# Side-chain changes in a minibinder for phosphoribosylanthranilate isomerase

The target is N-(5'-phosphoribosyl)anthranilate isomerase from Fulvivirga, an enzyme of tryptophan biosynthesis. Its site consists mostly of loops, with some helix and strand residues, and faces the first and third helices of a 65-residue binder.

Target sequence: MPKLNNIRLKICGLRDNISEVVDLQPDYAGFIFYDRSPRCMATRVAAEQVKAIPDTVAKVGVFVNQSLGEVCSTVKEFDLQYVQLHGVENVNYCKRLHAEEVKIIKVFSGNEDLNEQLLDQYAPFIDFYLFDTRTDKPGGTGEKFNWEKLRHFDLQKPVFLSGGIDLDNIGEIESLDFGLHAIDVNSRFEVEPGLKNIDLLKKLKNKMKSVLQKEKH

Starting binder: NLSDEELDERQDLLLELAKAYVKAYDIGLGSEAMRKVRARIAKAFKEGLITREQIREIIRVGAAR

Co-folded model of the target and the binder:
């Protein structure tokens, strides 16, 4: 019997309409604790709002270059199950955080980060890779993320795919031939930073059902 | 063959350089702060404490909105 590929949904950058997004029942809800982000949680969301989220939605904190102590303090304050490391956190950082009994998502951006030996060094200390296909330039200015390169890797951990995912390009996921765990969406599904567009997210969930289920032979 | 202490020191330096780069970026690419942080990054690279890949990541993260 062929195994159906059950792609999960992460919605990241929640702040201004958390309950409406959670009502859509994503698998993961992402909260950004980086003060340079226009989607940052700081001062706008009480920890009680995040703690109230049903256990059916995994809570992910997104961090950039914070100390282990700062990350662990935030994890406890907001009752987070996952830590997403989106900065320059190296293998030893992940090793130290791994001992703290949280799930770790390590972000890799750009085509130069597509290095199987590097990914394998992280694998013992993390739970997921996240490949962020956005460039550092607004508007998608350059070289497309080389998903084909990932097909040649023996990936040791399941994958979140992120970066500029929208209703127009999600169909490209069907052509990917590696163990995709989830897609991660953010800015393309907003009214404005931190305020999610619920109608677009409903369309996304519907499209994921039709695109990600395949007929047997 | 690095000790756990040496690995921790490299991790701390990497985080410090990344944070300093972001602050300098916010001040301005032509600023004295940016000149100083670039010199620190170049020194760390020459001493083998950070890699070229890590430098690219510092810049990418620091320029992100």
């Amino acid at each position: 019997m062929p195994k159906l590929n059950n792609i999960r949904l992460k919605i990241c950058g929640l702040r201004d309409n958390i309950s409406e997004v959670v009502d859509l029942q994503p698998d993961y809800a992402g909260f950004i604790f980086y003060d340079r982000s226009p989607r940052c949680m700081a001062t706008r969301v009480a920890a009680e709002q995040v703690k109230a989220i049903p256990d059916t939605v995994a809570k992910v904190g997104v961090f950039v270059n914070q100390s282990l102590g700062e990350v662990c303090s935030t994890v406890k304050e907001f009752d987070l199950q996952y830590v997403q490391l989106h900065g320059v956190e190296n293998v030893n950082y992940c090793k130290r955080l791994h001992a703290e009994e949280v799930k770790i998502i390590k972000v890799f951006s750009g085509n130069e980060d597509l290095n199987e030996q590097l990914l394998d060094q992280y694998a013992p200390f993390i739970d997921f890779y996240l490949f962020d296909t956005r460039t550092d330039k607004p508007g998608g200015t350059g070289e497309k993320f080389n998903w084909e390169k990932l097909r040649h890797f023996d990936l040791q951990k399941p994958v979140f795919l992120s970066g500029g995912i929208d209703l127009d390009n999600i169909g490209e996921i069907e052509s990917l031939d590696f163990g995709l765990h989830a897609i991660d969406v953010n800015s393309r599904f907003e009214v404005e930073p931190g305020l999610k567009n619920i109608d677009l997210l409903k369309k996304l969930k519907n499209k994921m059902k039709s695109v990600l289920q395949k007929e047997k032979h | 063959n690095l000790s756990d202490e040496e690995l921790d020191e490299r991790q701390d330096l990497l985080l410090e350089l990344a944070k300093a780069y972001v602050k300098a970026y916010d001040i301005g690419l032509g600023s004295e702060a940016m000149r100083k942080v670039r010199a620190r990054i170049a020194k760390a690279f020459k001493e083998g404490l950070i890699t070229r890949e890590q430098i690219r990541e510092i810049i990418r993260v620091g320029a992100a909105r």

All structures and binding effects here are computed, not measured. Each mutant carries one change and is compared with the reference, the best design so far. A change is carried forward only when its mutant becomes the reference.

## The middle of helix 1

We begin with Q to I at binder position 11, where glutamine rests against target Y93 and hydrogen-bonds to its backbone. The likely effect is that binding gets neither stronger nor weaker. Isoleucine touches target N92 and Y93, but the hydrogen bond goes, as does one between binder D8 and target N92. Nonpolar contact may offset these losses.

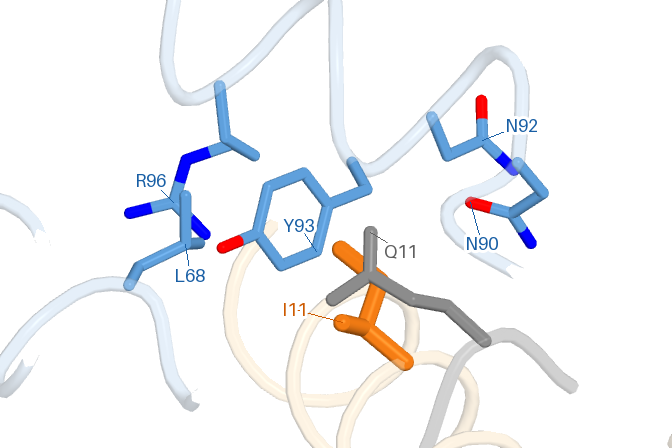
Q to I at position 11 near target N92 and Y93, with the old side chain gray, the new one orange and target residues blue. Dashes in these pictures mark polar contacts in a single prediction; some don't hold up in repeat predictions, and the text doesn't count them.

Q to H at position 11 replaces the same partner of target Y93. Predicted binding, given this change, drops sharply. No reliable bound arrangement emerges, so we can only suppose that a rigid ring fits poorly where glutamine and isoleucine are both accommodated.

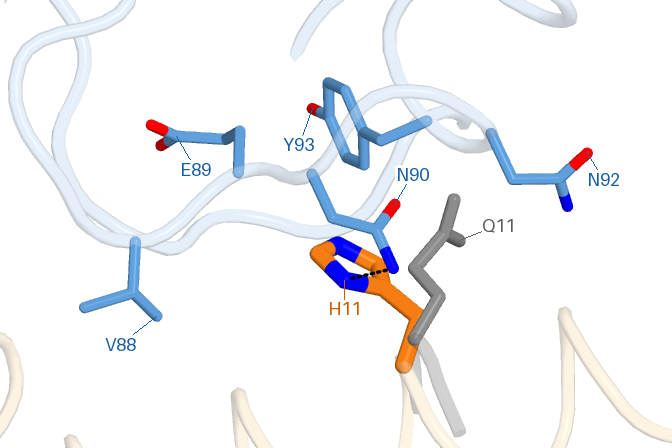
Q to H at position 11, with target N90, N92 and Y93.

## Helix 3 and the loop around target D113

Next is E to F at position 53, where glutamate has no lasting contact with the target. If this change is introduced, binding is expected to improve greatly, and the mutant becomes the reference. The phenylalanine lies against target N111, D113, L114 and L118, and its backbone hydrogen-bonds to N111. Covering the leucines probably helps, as may removing a negative charge near D113.

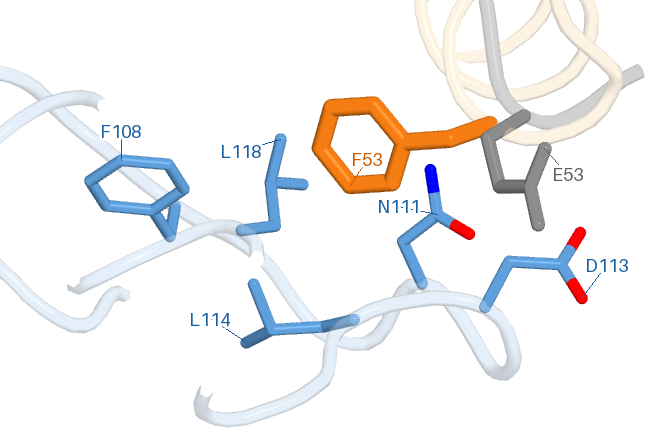
E to F at position 53, with target N111, D113, L114 and L118.

R to Y at position 52 alters the neighboring arginine, which leans on target D113. Versus the reference, this mutant is predicted to bind far worse. Tyrosine still touches D113, but binder F53 and R60 lose their hydrogen bonds to target N111 and H86, respectively. A positive charge plausibly suits this acidic loop better than a neutral ring.

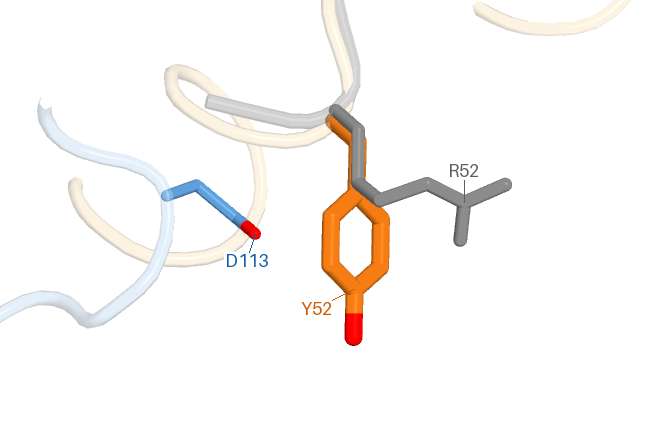
R to Y at position 52, beside target D113.

## Across the faces of both helices

L to Y at position 14 replaces a leucine that sits against target V88. With tyrosine in place, modelled binding falls steeply. The binder cannot be placed with confidence, perhaps because the larger ring crowds the target loop.

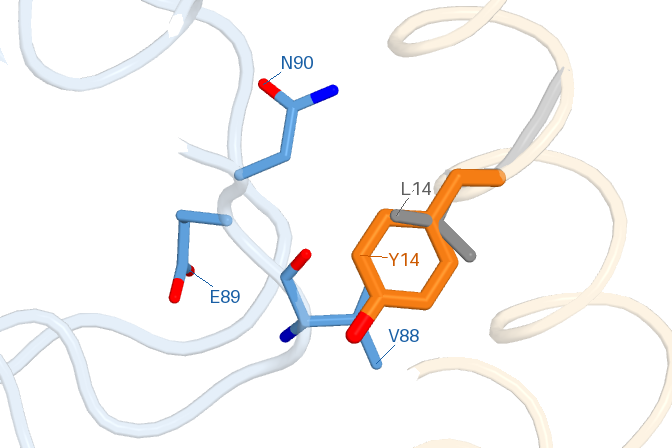
L to Y at position 14, laid onto the earlier design's pose beside target V88, E89 and N90.

E to D at position 57 shortens a side chain that hydrogen-bonds to target N111. The likely effect is that binding gets much weaker. There is no dependable structure to inspect, but since the charge is unchanged, reach or geometry probably matters.

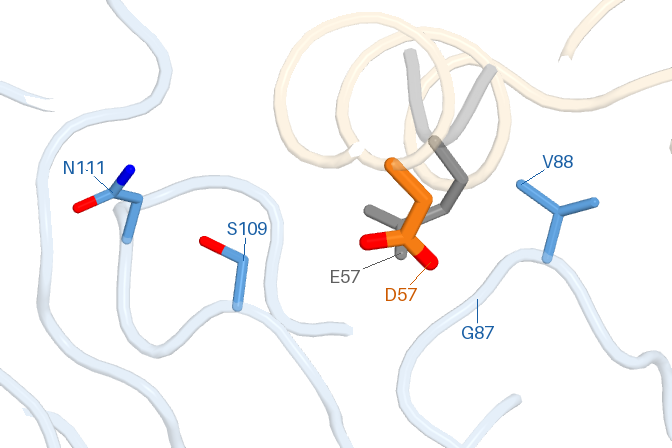
E to D at position 57, with target V88, S109 and N111.

Now consider F to S at position 53, where the ring contacts target N111, D113, L114 and L118. Computed binding, given serine, drops a long way. Serine only grazes D113, and binder R52, R56 and E57 also lose contacts with this loop. The ring appears to anchor its neighbors, and merely lacking the original negative charge seems insufficient.

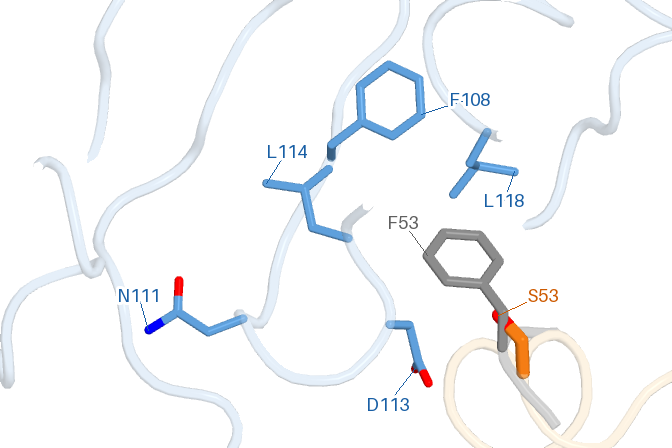
F to S at position 53, with target N111, D113, L114 and L118.

Y to L at position 25 changes a tyrosine that just brushes target P138. If leucine is introduced, binding is expected to stay about the same. Leucine finds no stable partner, while hydrogen bonds from binder Q11 shift and binder K19 gains one to target N65. Position 25 is probably too peripheral to matter much.

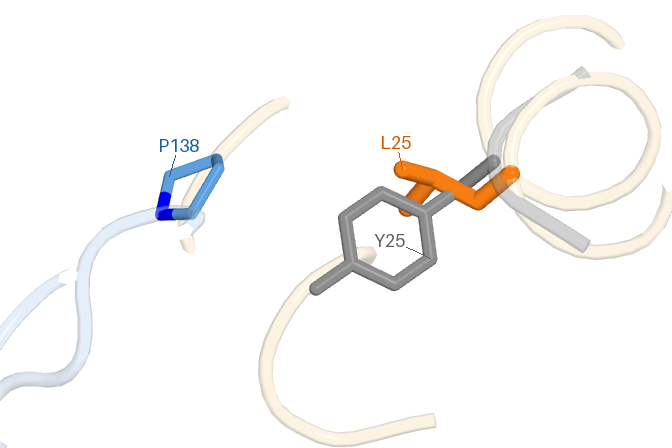
Y to L at position 25, near target P138.

## Helix 3 and the binder's tail

A to L at position 64 enlarges a residue in the terminal loop that makes no persistent target contact. Versus the reference, this mutant is predicted to bind better, and it becomes the reference, carrying F53 and L64. Leucine reaches target Y34, V64 and H86, and binder R60 gains a hydrogen bond to the backbone of target G87. The longer side chain seems to cover a largely nonpolar patch beyond alanine's reach.

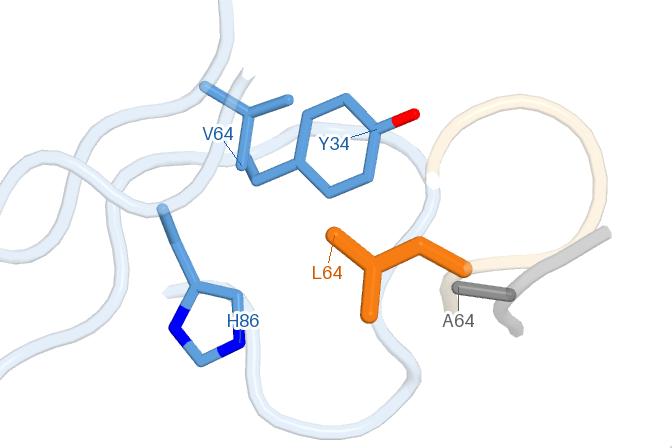
A to L at position 64, with target Y34, V64 and H86.

We revisit F to S at position 53 in this background, where the ring touches target F108 as well as N111, D113, L114 and L118. With serine in place, predicted binding falls. Serine contacts only D113, and binder R56 parts from target N111. The penalty is smaller than before, possibly because binder L64 supplies another anchor.

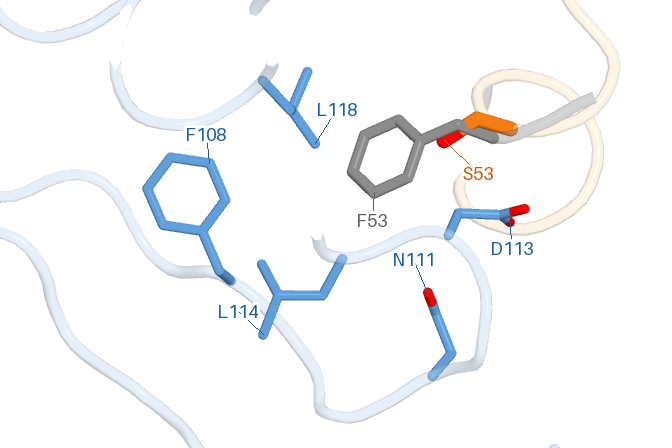
F to S at position 53, with target F108, D113, L114 and L118.

L to Q at position 64 exchanges the leucine lying against target Y34, V64 and H86 for a polar residue of similar size. The likely effect is that binding gets weaker. Glutamine leaves the patch and only skims target R36 and R134, while binder R60 loses its bond to target G87. This suggests that the patch calls for nonpolar character as well as length.

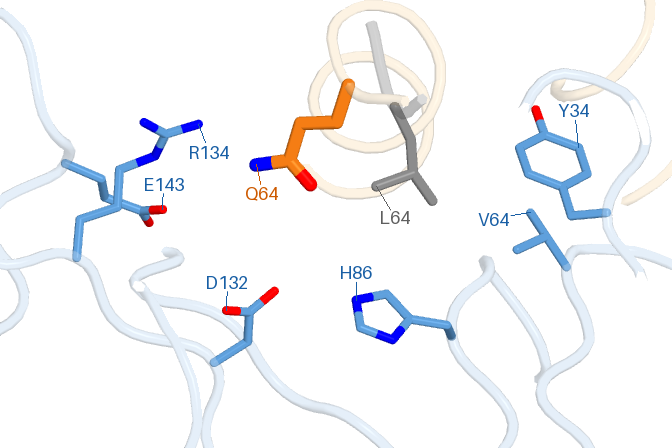
L to Q at position 64, with target Y34, V64, H86 and R134.

A to M at position 63 lengthens a residue in faint contact with target P138. Modelled binding, given methionine, stays level. It lies along target D136, K137 and P138, while binder F53 loses its backbone hydrogen bond to target N111. Added contact with a rather polar loop may be worth little.

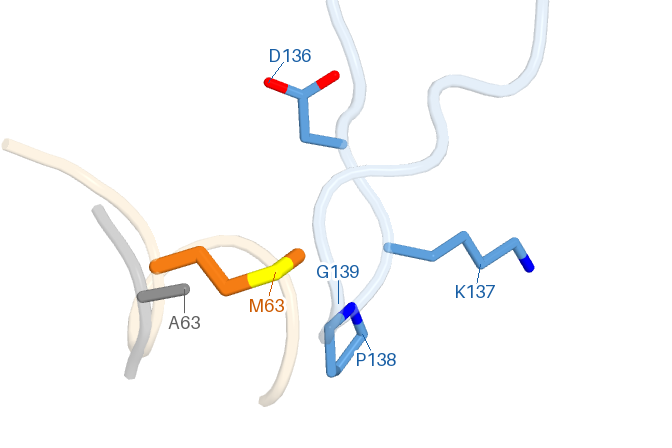
A to M at position 63, with target D136, K137 and P138.

E to Y at position 57 again replaces the glutamate that hydrogen-bonds to target N111. If tyrosine is introduced, binding is expected to weaken greatly. No trustworthy complex is obtained. Together with the aspartate result, this suggests a need for glutamate's particular reach and slender shape.

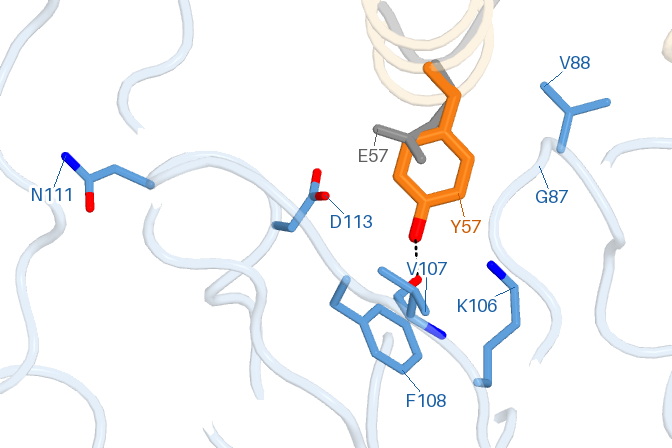
E to Y at position 57, with target G87, V88, F108 and N111.

## The surfaces around target V88 and L114

L to F at position 15 changes a helix 1 residue that touches target N65. Versus the reference, this mutant is predicted to bind better, so F15 joins F53 and L64 in the new reference. The ring keeps N65 and adds target V88, E89 and Y93. Binder Q11 gains a hydrogen bond to the V88 backbone, although binder L14 loses contact with V88. A broad ring probably spans this surface more fully than leucine.

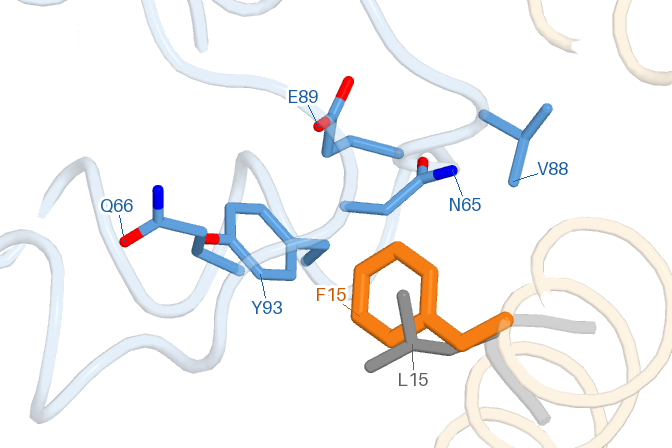
L to F at position 15, with target N65, V88, E89 and Y93.

F to Y at position 53 adds a hydroxyl to the ring that meets target F108, N111, D113, L114 and L118. With tyrosine in place, computed binding stays level, and F53 is retained. Tyrosine hydrogen-bonds to the backbone of target S109 and keeps those partners except F108. The shared aromatic ring seems to do most of the work.

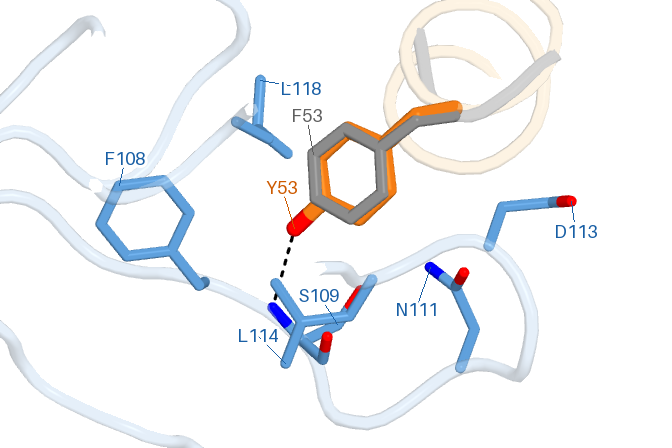
F to Y at position 53, with target F108, S109, L114 and L118.

## The whole interface

The best design combines E to F at position 53, A to L at position 64 and L to F at position 15. Its interface is confidently modelled, and it is predicted to bind far better than the start.

Final binder: NLSDEELDERQDLLFELAKAYVKAYDIGLGSEAMRKVRARIAKAFKEGLITRFQIREIIRVGALR

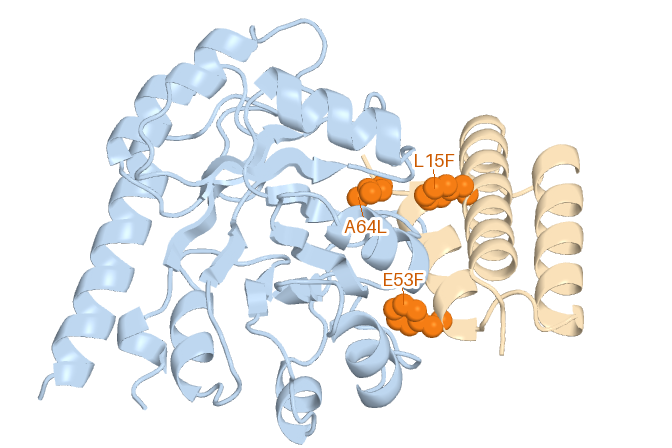
The final complex, with the target pale blue, the binder pale orange and side chains that differ from the start as orange spheres.

The predictions favor three hydrophobic anchors on the binder: F or Y at 53 against target L114 and L118, leucine at 64 against target Y34, V64 and H86, and phenylalanine at 15 against target V88 and Y93. Around them, they favor keeping binder R52 beside target D113, binder E57 within reach of target S109 and N111, and Q or I at 11.

They argue against serine or glutamate at 53, alanine or glutamine at 64, and aspartate at 57. Rings help only in particular places: histidine at 11 and tyrosine at 14, 52 or 57 all weaken predicted binding greatly.